# Side-chain changes in a minibinder against a GP-PDE domain-containing protein

The binder covered a mixed surface on its target, a GP-PDE domain-containing protein from the Terrabacteria group. Helices and loops there presented methionine, proline and tyrosine side chains, alongside accessible strand backbone and a pair of neighboring arginines.

Target sequence: MGTVLLSMFVSLDGFVNDPQGKVGALYPDPAVLMETAFMQDSIRDTGAVVMGRRAFDMGKPDDYVGQYEYQVPIFVLTHHPPAVAPKQDEHLTFTFVTGGIEDAVARAQAAAGDREVLVIGGANTAQQALEAGVIDEVEIGVAPLLLGSGTPLFGPLRHPVRLERLRATDIGDATLLRYRVIR

Starting binder sequence: LTEEEIRRMFRKFMKKNPGFMLHLFLRNIPHNDYDDGKGEDGEKENKRIEAAFEEFQEEMFEKFKKYLLQ

The two are predicted to dock like this:
């Protein structure tokens, strides 16, 4: 089965947004992000996407087919599936999952085969997925920034989680770290 | 290059990458992943998130401009 990947940017002191919820300072220049192997490898290697309901809605339901970078099966976390089915085709399909993150990831892994599952969600979803043991690898872009406060990427853990370093590279002035989660 | 020309380049960049910037934004901004945006509270949250995304795009434009002008 393919790797379940969590990928986020973070300040050096561990926050994913500032106290006002702003995020822009955390990212390298967007042209740099798109020109790097980071983005191109993600598009190539992803076989399914797990996203939240707000990500789905903000992307405009009928604008995904042919437009979204990831033309693959998409699994949308929601309590209430939409009344109107979005556009789909032979490559990009939607499944609305009411059973939670573990069910969404299991279905996404089945659809992805040997390719990666990309989880797109907020810090709470990331922490829940990590605590549920469904995340295989974490990829963290560390911005050259100390925020001092905000939303921590990782909240309190019941036990330490051990990691194996896979890579450390540059992406602009940020440091991109990739770790395998040891279970 | 004029600022108008750089904005046109940025709009083209955004059109070629319509999902990337949005979903990168949503990974980090505080929101309820399951929320369908319905009801009075959902509409207020939608307005908050849309305003935050516009602000994010302006910040990304300023970085894009800085990169092109160096």
């Amino acid at each position: 089965m393919g790797t379940v990947l969590l990928s986020m940017f973070v300040s050096l002191d561990g926050f994913v947004n500032d106290p006002q919820g702003k995020v822009g300072a955390l990212y390298p220049d967007p042209a740099v992000l798109m020109e790097t192997a980071f983005m191109q490898d993600s598009i190539r290697d992803t076989g399914a996407v797990v996203m939240g309901r707000r990500a789905f809605d903000m992307g405009k339901p009928d604008d995904y087919v042919g437009q979204y970078e990831y033309q693959v099966p998409i699994f949308v976390l929601t309590h209430h599936p939409p009344a109107v089915a979005p556009k789909q085709d032979e490559h990009l399909t939607f499944t609305f999952v009411t059973g939670g993150i573990e069910d969404a990831v299991a279905r996404a892994q089945a659809a992805a085969g040997d390719r990666e599952v990309l989880v797109i969600g907020g810090a709470n979803t990331a922490q829940q997925a990590l605590e549920a043991g469904v995340i295989d690898e974490v990829e963290i872009g560390v911005a050259p920034l100390l925020l001092g406060s905000g939303t921590p990427l990782f909240g309190p853990l019941r036990h330490p989680v051990r990691l194996e370093r896979l890579r450390a590279t540059d992406i602009g002035d940020a440091t991109l770290l990739r770790y395998r989660v040891i279970r | 290059l004029t600022e108008e020309e750089i904005r046109r380049m940025f709009r083209k960049f955004m059109k070629k990458n319509p999902g990337f910037m949005l979903h990168l934004f949503l990974r980090n901004i505080p929101h309820n992943d399951y929320d369908d945006g319905k009801g009075e509270d959902g509409e207020k949250e939608n307005k908050r998130i849309e305003a935050a995304f516009e602000e994010f795009q302006e910040e990304m434009f300023e970085k894009f401009k800085k990169y092109l002008l160096q």

The 70-residue binder had three helices and met the target mainly through helix 2, helix 3 and the loop between them. All structures and outcomes were computed rather than measured, so every effect on binding is a prediction. Each step mutated the binder and was compared with the reference, the best design up to that point.

## Step 1: Gly19→Leu

Gly19, in helix 2, made a backbone hydrogen bond to target Glu69. The mutant ranked higher and became the reference. Leu19 lay against target Gly59, Tyr64 and Tyr68, probably burying surface that glycine had left open. Leucine also suits a helix better than glycine does.

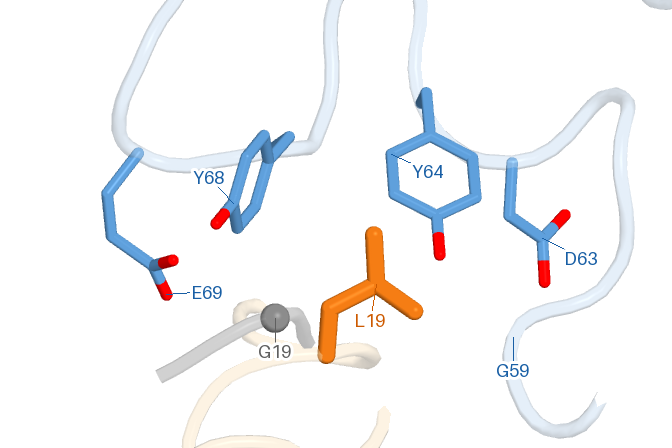
Gly19→Leu near target Gly59, Tyr64 and Tyr68, with the old side chain gray, the new one orange and target residues blue. These views use one predicted model apiece and draw its polar contacts as dashes; some don't hold up in repeat predictions, and the text doesn't count them.

## Step 2: Asn17→His

Asn17, in the loop before helix 2, rested on target Met34. The ranking hardly moved, and the reference stayed. Histidine kept that contact and added a hydrogen bond to target Glu69, which may have offered little over bonding with water.

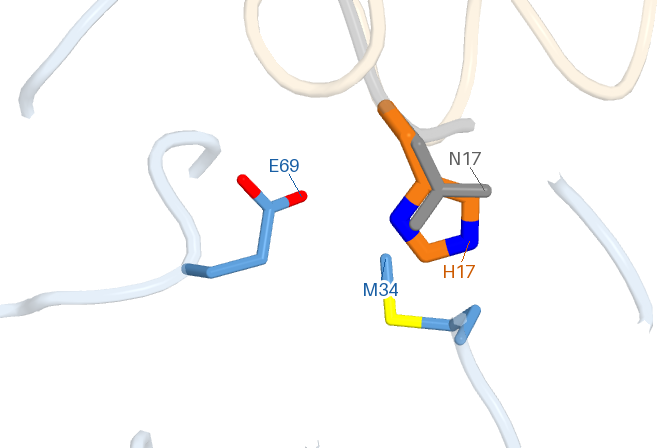
Asn17→His beside target Met34 and Glu69.

## Step 3: Arg27→Trp

From helix 2, Arg27 hydrogen-bonded to the backbone of target Ser7 and touched Ile120. The calculation disfavored tryptophan, so arginine remained. Trp27 met target Ser7, Phe9 and Phe38 without the hydrogen bond. Its rigid ring probably fitted this site less well than a flexible chain.

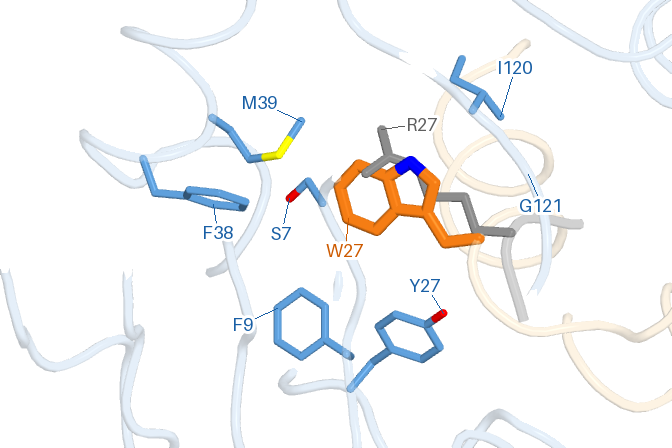
Arg27→Trp among target Ser7, Phe9, Phe38 and Ile120.

## Step 4: Tyr34→Leu

Tyr34, in the loop after helix 2, contacted target Leu77, Thr78 and His79. Leucine came out about level and was not kept. It still reached Leu77 and His79, suggesting that the aromatic ring was dispensable.

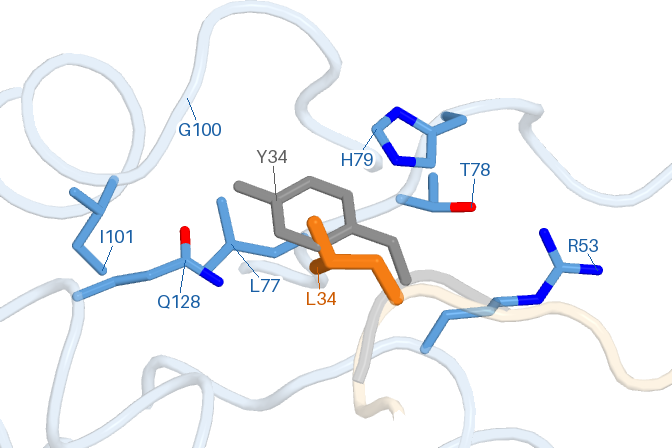
Tyr34→Leu near target Leu77, Thr78 and His79.

## Step 5: Arg27→Met

This mutation again replaced the arginine that bonded to target Ser7 and touched Ile120. The prediction was essentially unchanged, and the reference stood. Met27 lay against target Met8 and Ile120. Since it also lacked the hydrogen bond, tryptophan's setback was more plausibly a matter of shape.

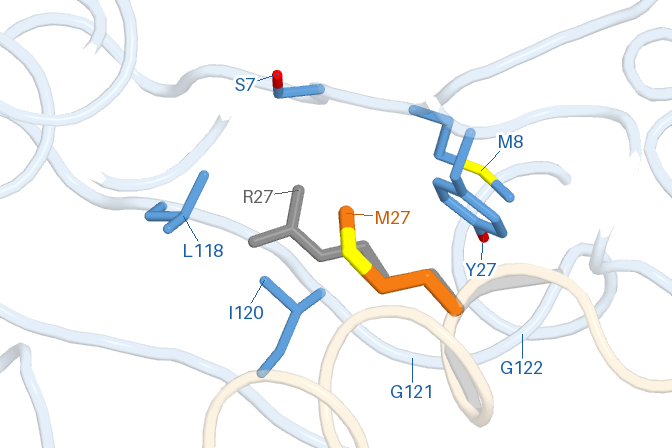
Arg27→Met with target Ser7, Met8 and Ile120.

## Step 6: Ile49→Val

Ile49, in helix 3, sat against target Arg54 and Met58. Valine ranked about the same and was set aside. It reached both residues, so isoleucine's extra carbon apparently added little.

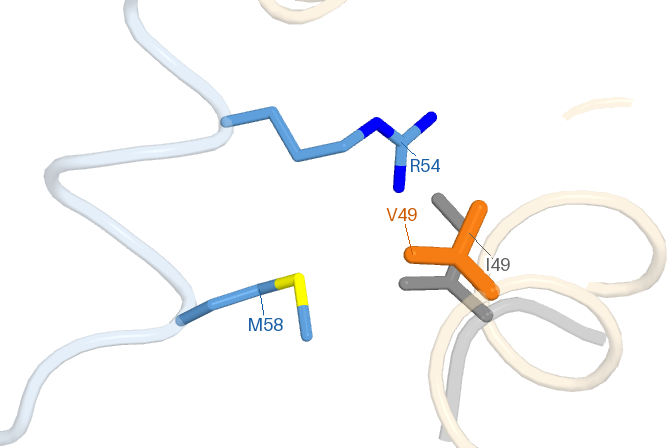
Ile49→Val beside target Arg54 and Met58.

## Step 7: Tyr34→Ser/Tyr67→His

Tyr34 touched target Leu77, Thr78 and His79, while Tyr67, near the end of helix 3, touched target Asp29 and Val32. The pair came out ahead in the prediction and was carried forward. Ser34 only grazed target Arg53 and Arg54, and His67 retained the Val32 contact. These reduced contacts did not explain the gain, and this step alone could not assign it to either mutation.

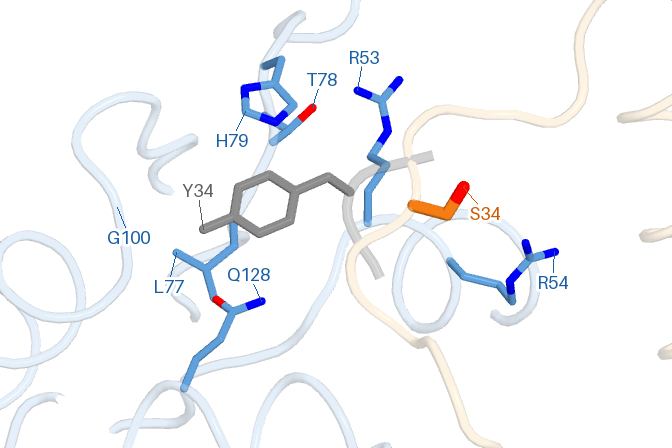
Tyr34→Ser near target Arg53, Arg54, Leu77, Thr78 and His79.

## Step 8: Met21→Val

Met21, in helix 2, leaned on target Pro30. The calculation favored valine, which joined the reference. Val21 touched the same proline, while binder Glu55 gained packing against target Lys22 and binder His67 against target Asp29. A shorter side chain may have let helix 3 settle differently, though the local contact offered no explanation.

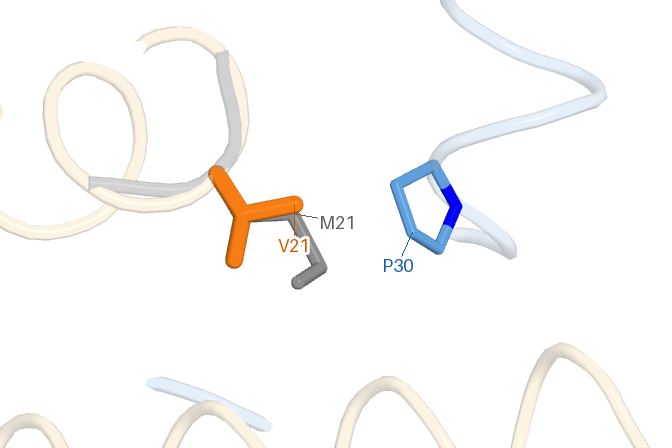
Met21→Val beside target Pro30.

## Step 9: Leu26→Glu/Phe64→His

Leu26 in helix 2 contacted target Ala55 and Met58, and Phe64 in helix 3 contacted target Asp29 and Ala31. The variant ranked alongside the reference and was not adopted. Glu26 kept its neighbors, adding a salt bridge to target Arg54 and a hydrogen bond to the Gly122 backbone. His64 hydrogen-bonded to Asp29 but left Ala31. The cost of taking polar groups out of water may have offset the new bonds.

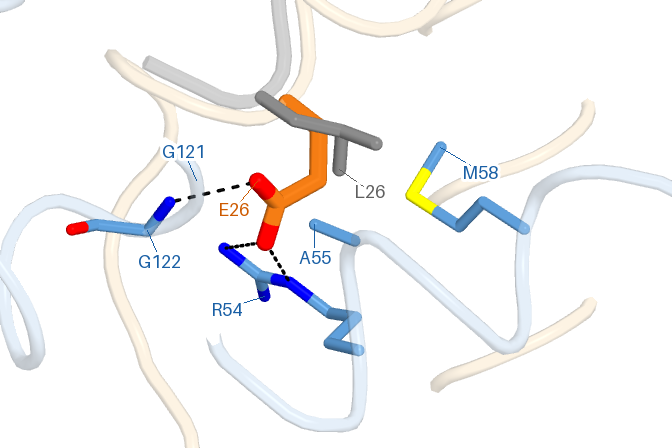
Leu26→Glu among target Arg54, Ala55, Met58 and Gly122.

## Step 10: Leu24→Ile/Arg27→Ile

In helix 2, Leu24 lay against target Tyr27 and Leu33, while Arg27 touched target Met8 and bonded to the backbones of Ser7 and Gly122. The double mutant ranked lower and was dropped. Ile24 kept both partners, and Ile27 met target Met8 and Ile120 without either of arginine's bonds. Two β-branched residues may have strained the helix, but their effects could not be separated.

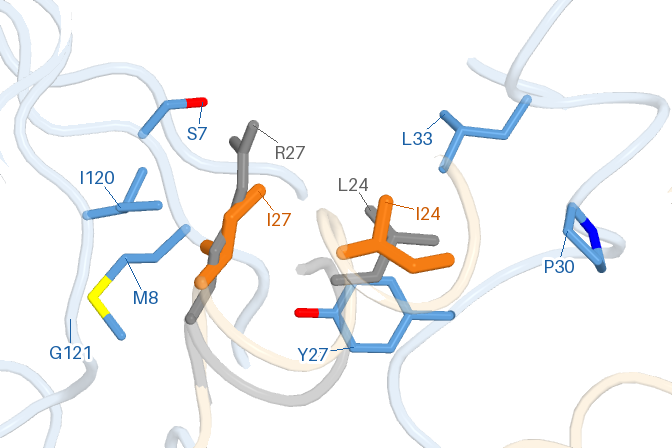
Leu24→Ile/Arg27→Ile with target Ser7, Met8, Tyr27, Leu33 and Ile120.

## Step 11: Leu19→Gly/His67→Tyr

Both positions returned to their starting residues. Leu19 had covered target Gly59, Tyr64 and Tyr68, and His67 had touched target Asp29 and Val32. The variant came out far behind in the prediction, so the reference held. Gly19 scarcely reached the two target tyrosines, and Tyr67 touched only Val32. Losing the leucine's packing was a likely cause, given step 1, although position 67 may have contributed.

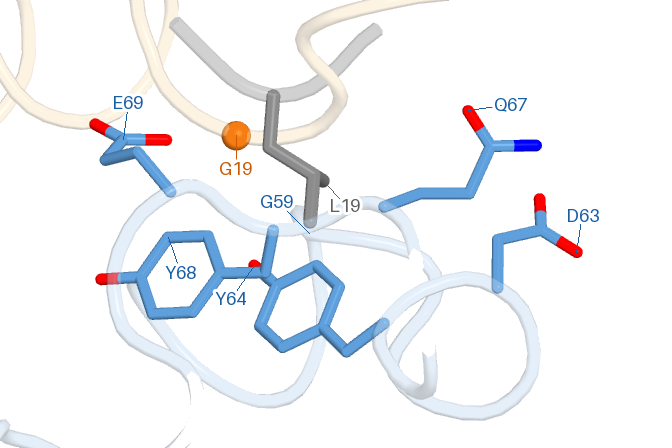
Leu19→Gly near target Gly59, Tyr64 and Tyr68.

## Step 12: Ser34→Tyr

Ser34 made only glancing contact with target Arg53, Leu77, Thr78 and His79. Restoring tyrosine made no appreciable difference to the ranking, and serine stayed. Tyr34 merely brushed Arg53. This indifference pointed to His67 as the likelier source of the gain in step 7, although the binder had since acquired Val21.

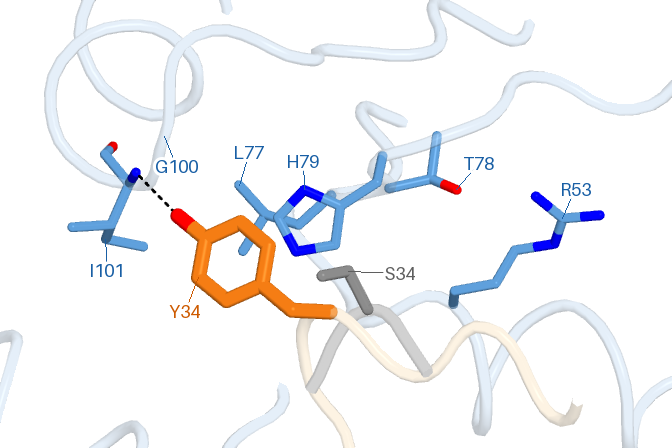
Ser34→Tyr with target Arg53, Leu77, Thr78 and His79.

## Step 13: Asn46→Asp

Asn46, in helix 3, hydrogen-bonded to target Arg54. The mutation was computed to be roughly neutral and was not retained. Both Asp46 and binder Glu45 formed salt bridges with Arg54. Water may have screened these charges, leaving little advantage over the original bond.

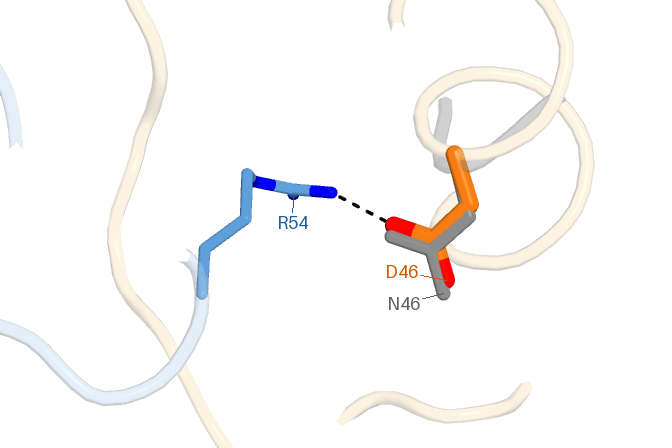
Asn46→Asp beside target Arg54.

## Step 14: Met60→Tyr

Met60, in helix 3, nestled against target Gly24, Tyr27 and Pro30. Tyrosine was strongly disfavored by the calculation and was discarded. It touched target Asp29 and Pro30 and bonded to the Ala31 backbone, but lost Gly24 and Tyr27. The ring probably could not occupy methionine's space, and its new bond did not appear to compensate.

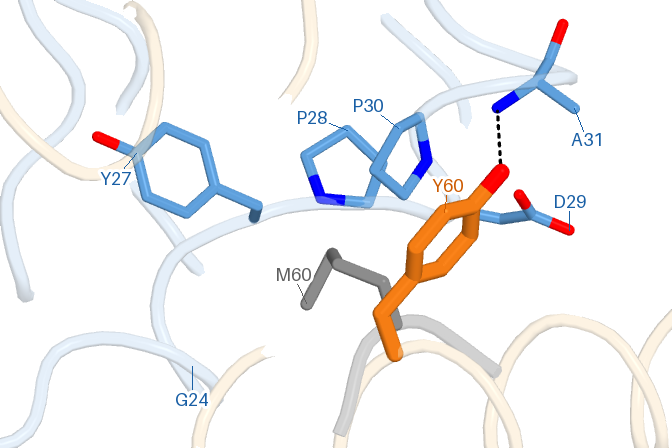
Met60→Tyr among target Gly24, Tyr27, Asp29, Pro30 and Ala31.

## Step 15: Asp36→Ile/Asn46→Trp

Loop residue Asp36 touched target Arg53, and Asn46 bonded to target Arg54. Together the mutations left the ranking much as it was, and neither was kept. Ile36 contacted Arg54, while Trp46 spread across target Arg54, Asp57 and Met58. The broader packing may simply have balanced the lost polar interaction.

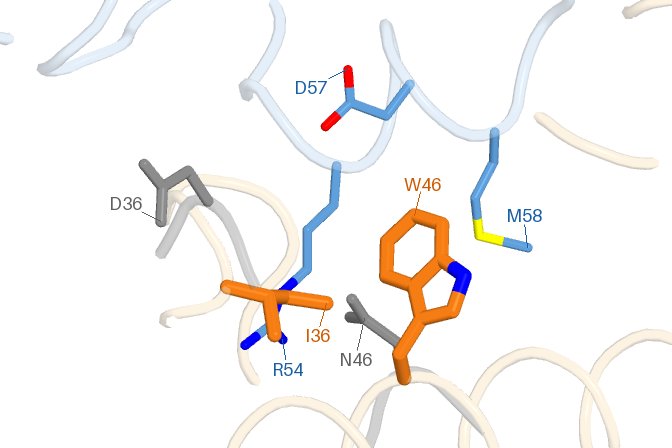
Asp36→Ile/Asn46→Trp near target Arg54, Asp57 and Met58, with the old binder superimposed on the new pose.

## Step 16: Phe20→Met

Phe20, in helix 2, sat among target Pro30, Leu33, Met34, Met39 and Glu69, with a backbone hydrogen bond to Glu69. Methionine ranked far worse, and phenylalanine remained. Met20 lost the Met39 contact and the hydrogen bond while keeping the other neighbors. This largely nonpolar site seemed to need the ring's breadth and rigidity as well as its hydrophobicity.

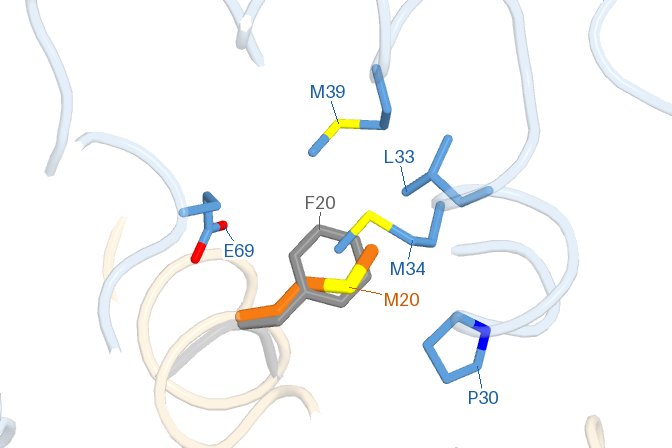
Phe20→Met among target Pro30, Leu33, Met34, Met39 and Glu69.

## Step 17: Asp36→His/Ile49→Tyr

Asp36 rested on target Arg53, and Ile49 on target Arg54 and Met58. The calculation showed no real preference, leaving the reference in place. His36 touched Arg54 and hydrogen-bonded to target Asp57, while Tyr49 kept isoleucine's partners. This patch appeared to accept varied side chains without rewarding them.

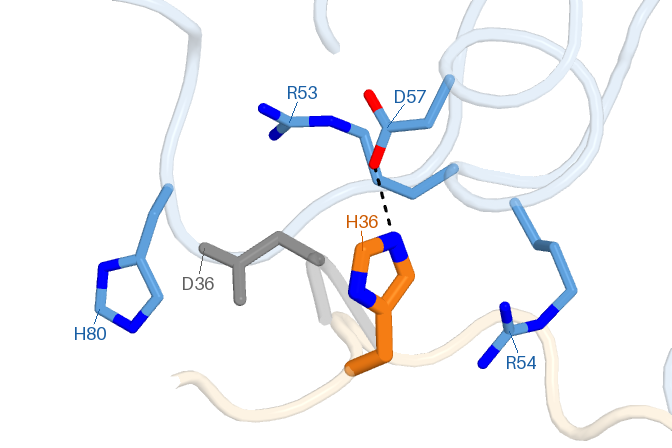
Asp36→His near target Arg53, Arg54, Asp57 and His80.

## The final design and the target's preferences

The best design overall was the reference from step 8, carrying Gly19→Leu/Met21→Val/Tyr34→Ser/Tyr67→His. It ranked far higher than the start, and its interface was predicted with confidence.

Final binder sequence: LTEEEIRRMFRKFMKKNPLFVLHLFLRNIPHNDSDDGKGEDGEKENKRIEAAFEEFQEEMFEKFKKHLLQ

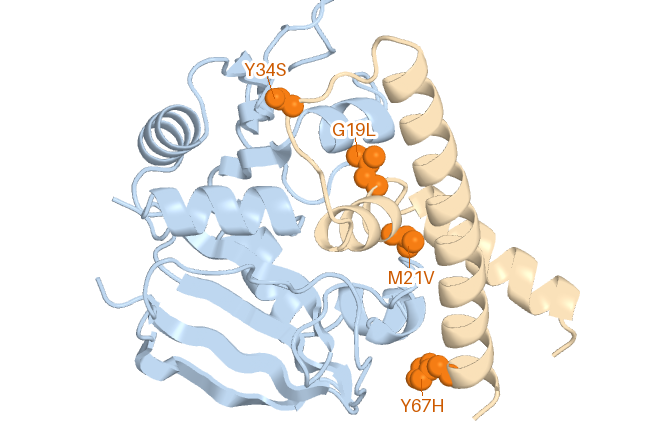
The final complex, with the target pale blue, the binder pale orange and side chains that differ from the start as orange spheres.

The predictions favored well-fitted nonpolar side chains at three binder positions: leucine at 19 against target Tyr64 and Tyr68, phenylalanine at 20 among target Leu33, Met34 and Met39, and flexible methionine at 60 against target Gly24 and Tyr27. They also preferred compact valine at 21 and probably histidine at 67. Position 27, near target Ser7 and Met8, accepted the long, flexible chain of either arginine or methionine.

Binder positions 17, 34, 36, 46 and 49 tolerated the substitutions tried, and variants with extra salt bridges to target Arg54 brought no predicted gain. The calculations argued against glycine at 19, methionine at 20, tryptophan at 27, tyrosine at 60 and paired isoleucines at 24 and 27. On this surface, they favored a close match in shape over additional polar bonds.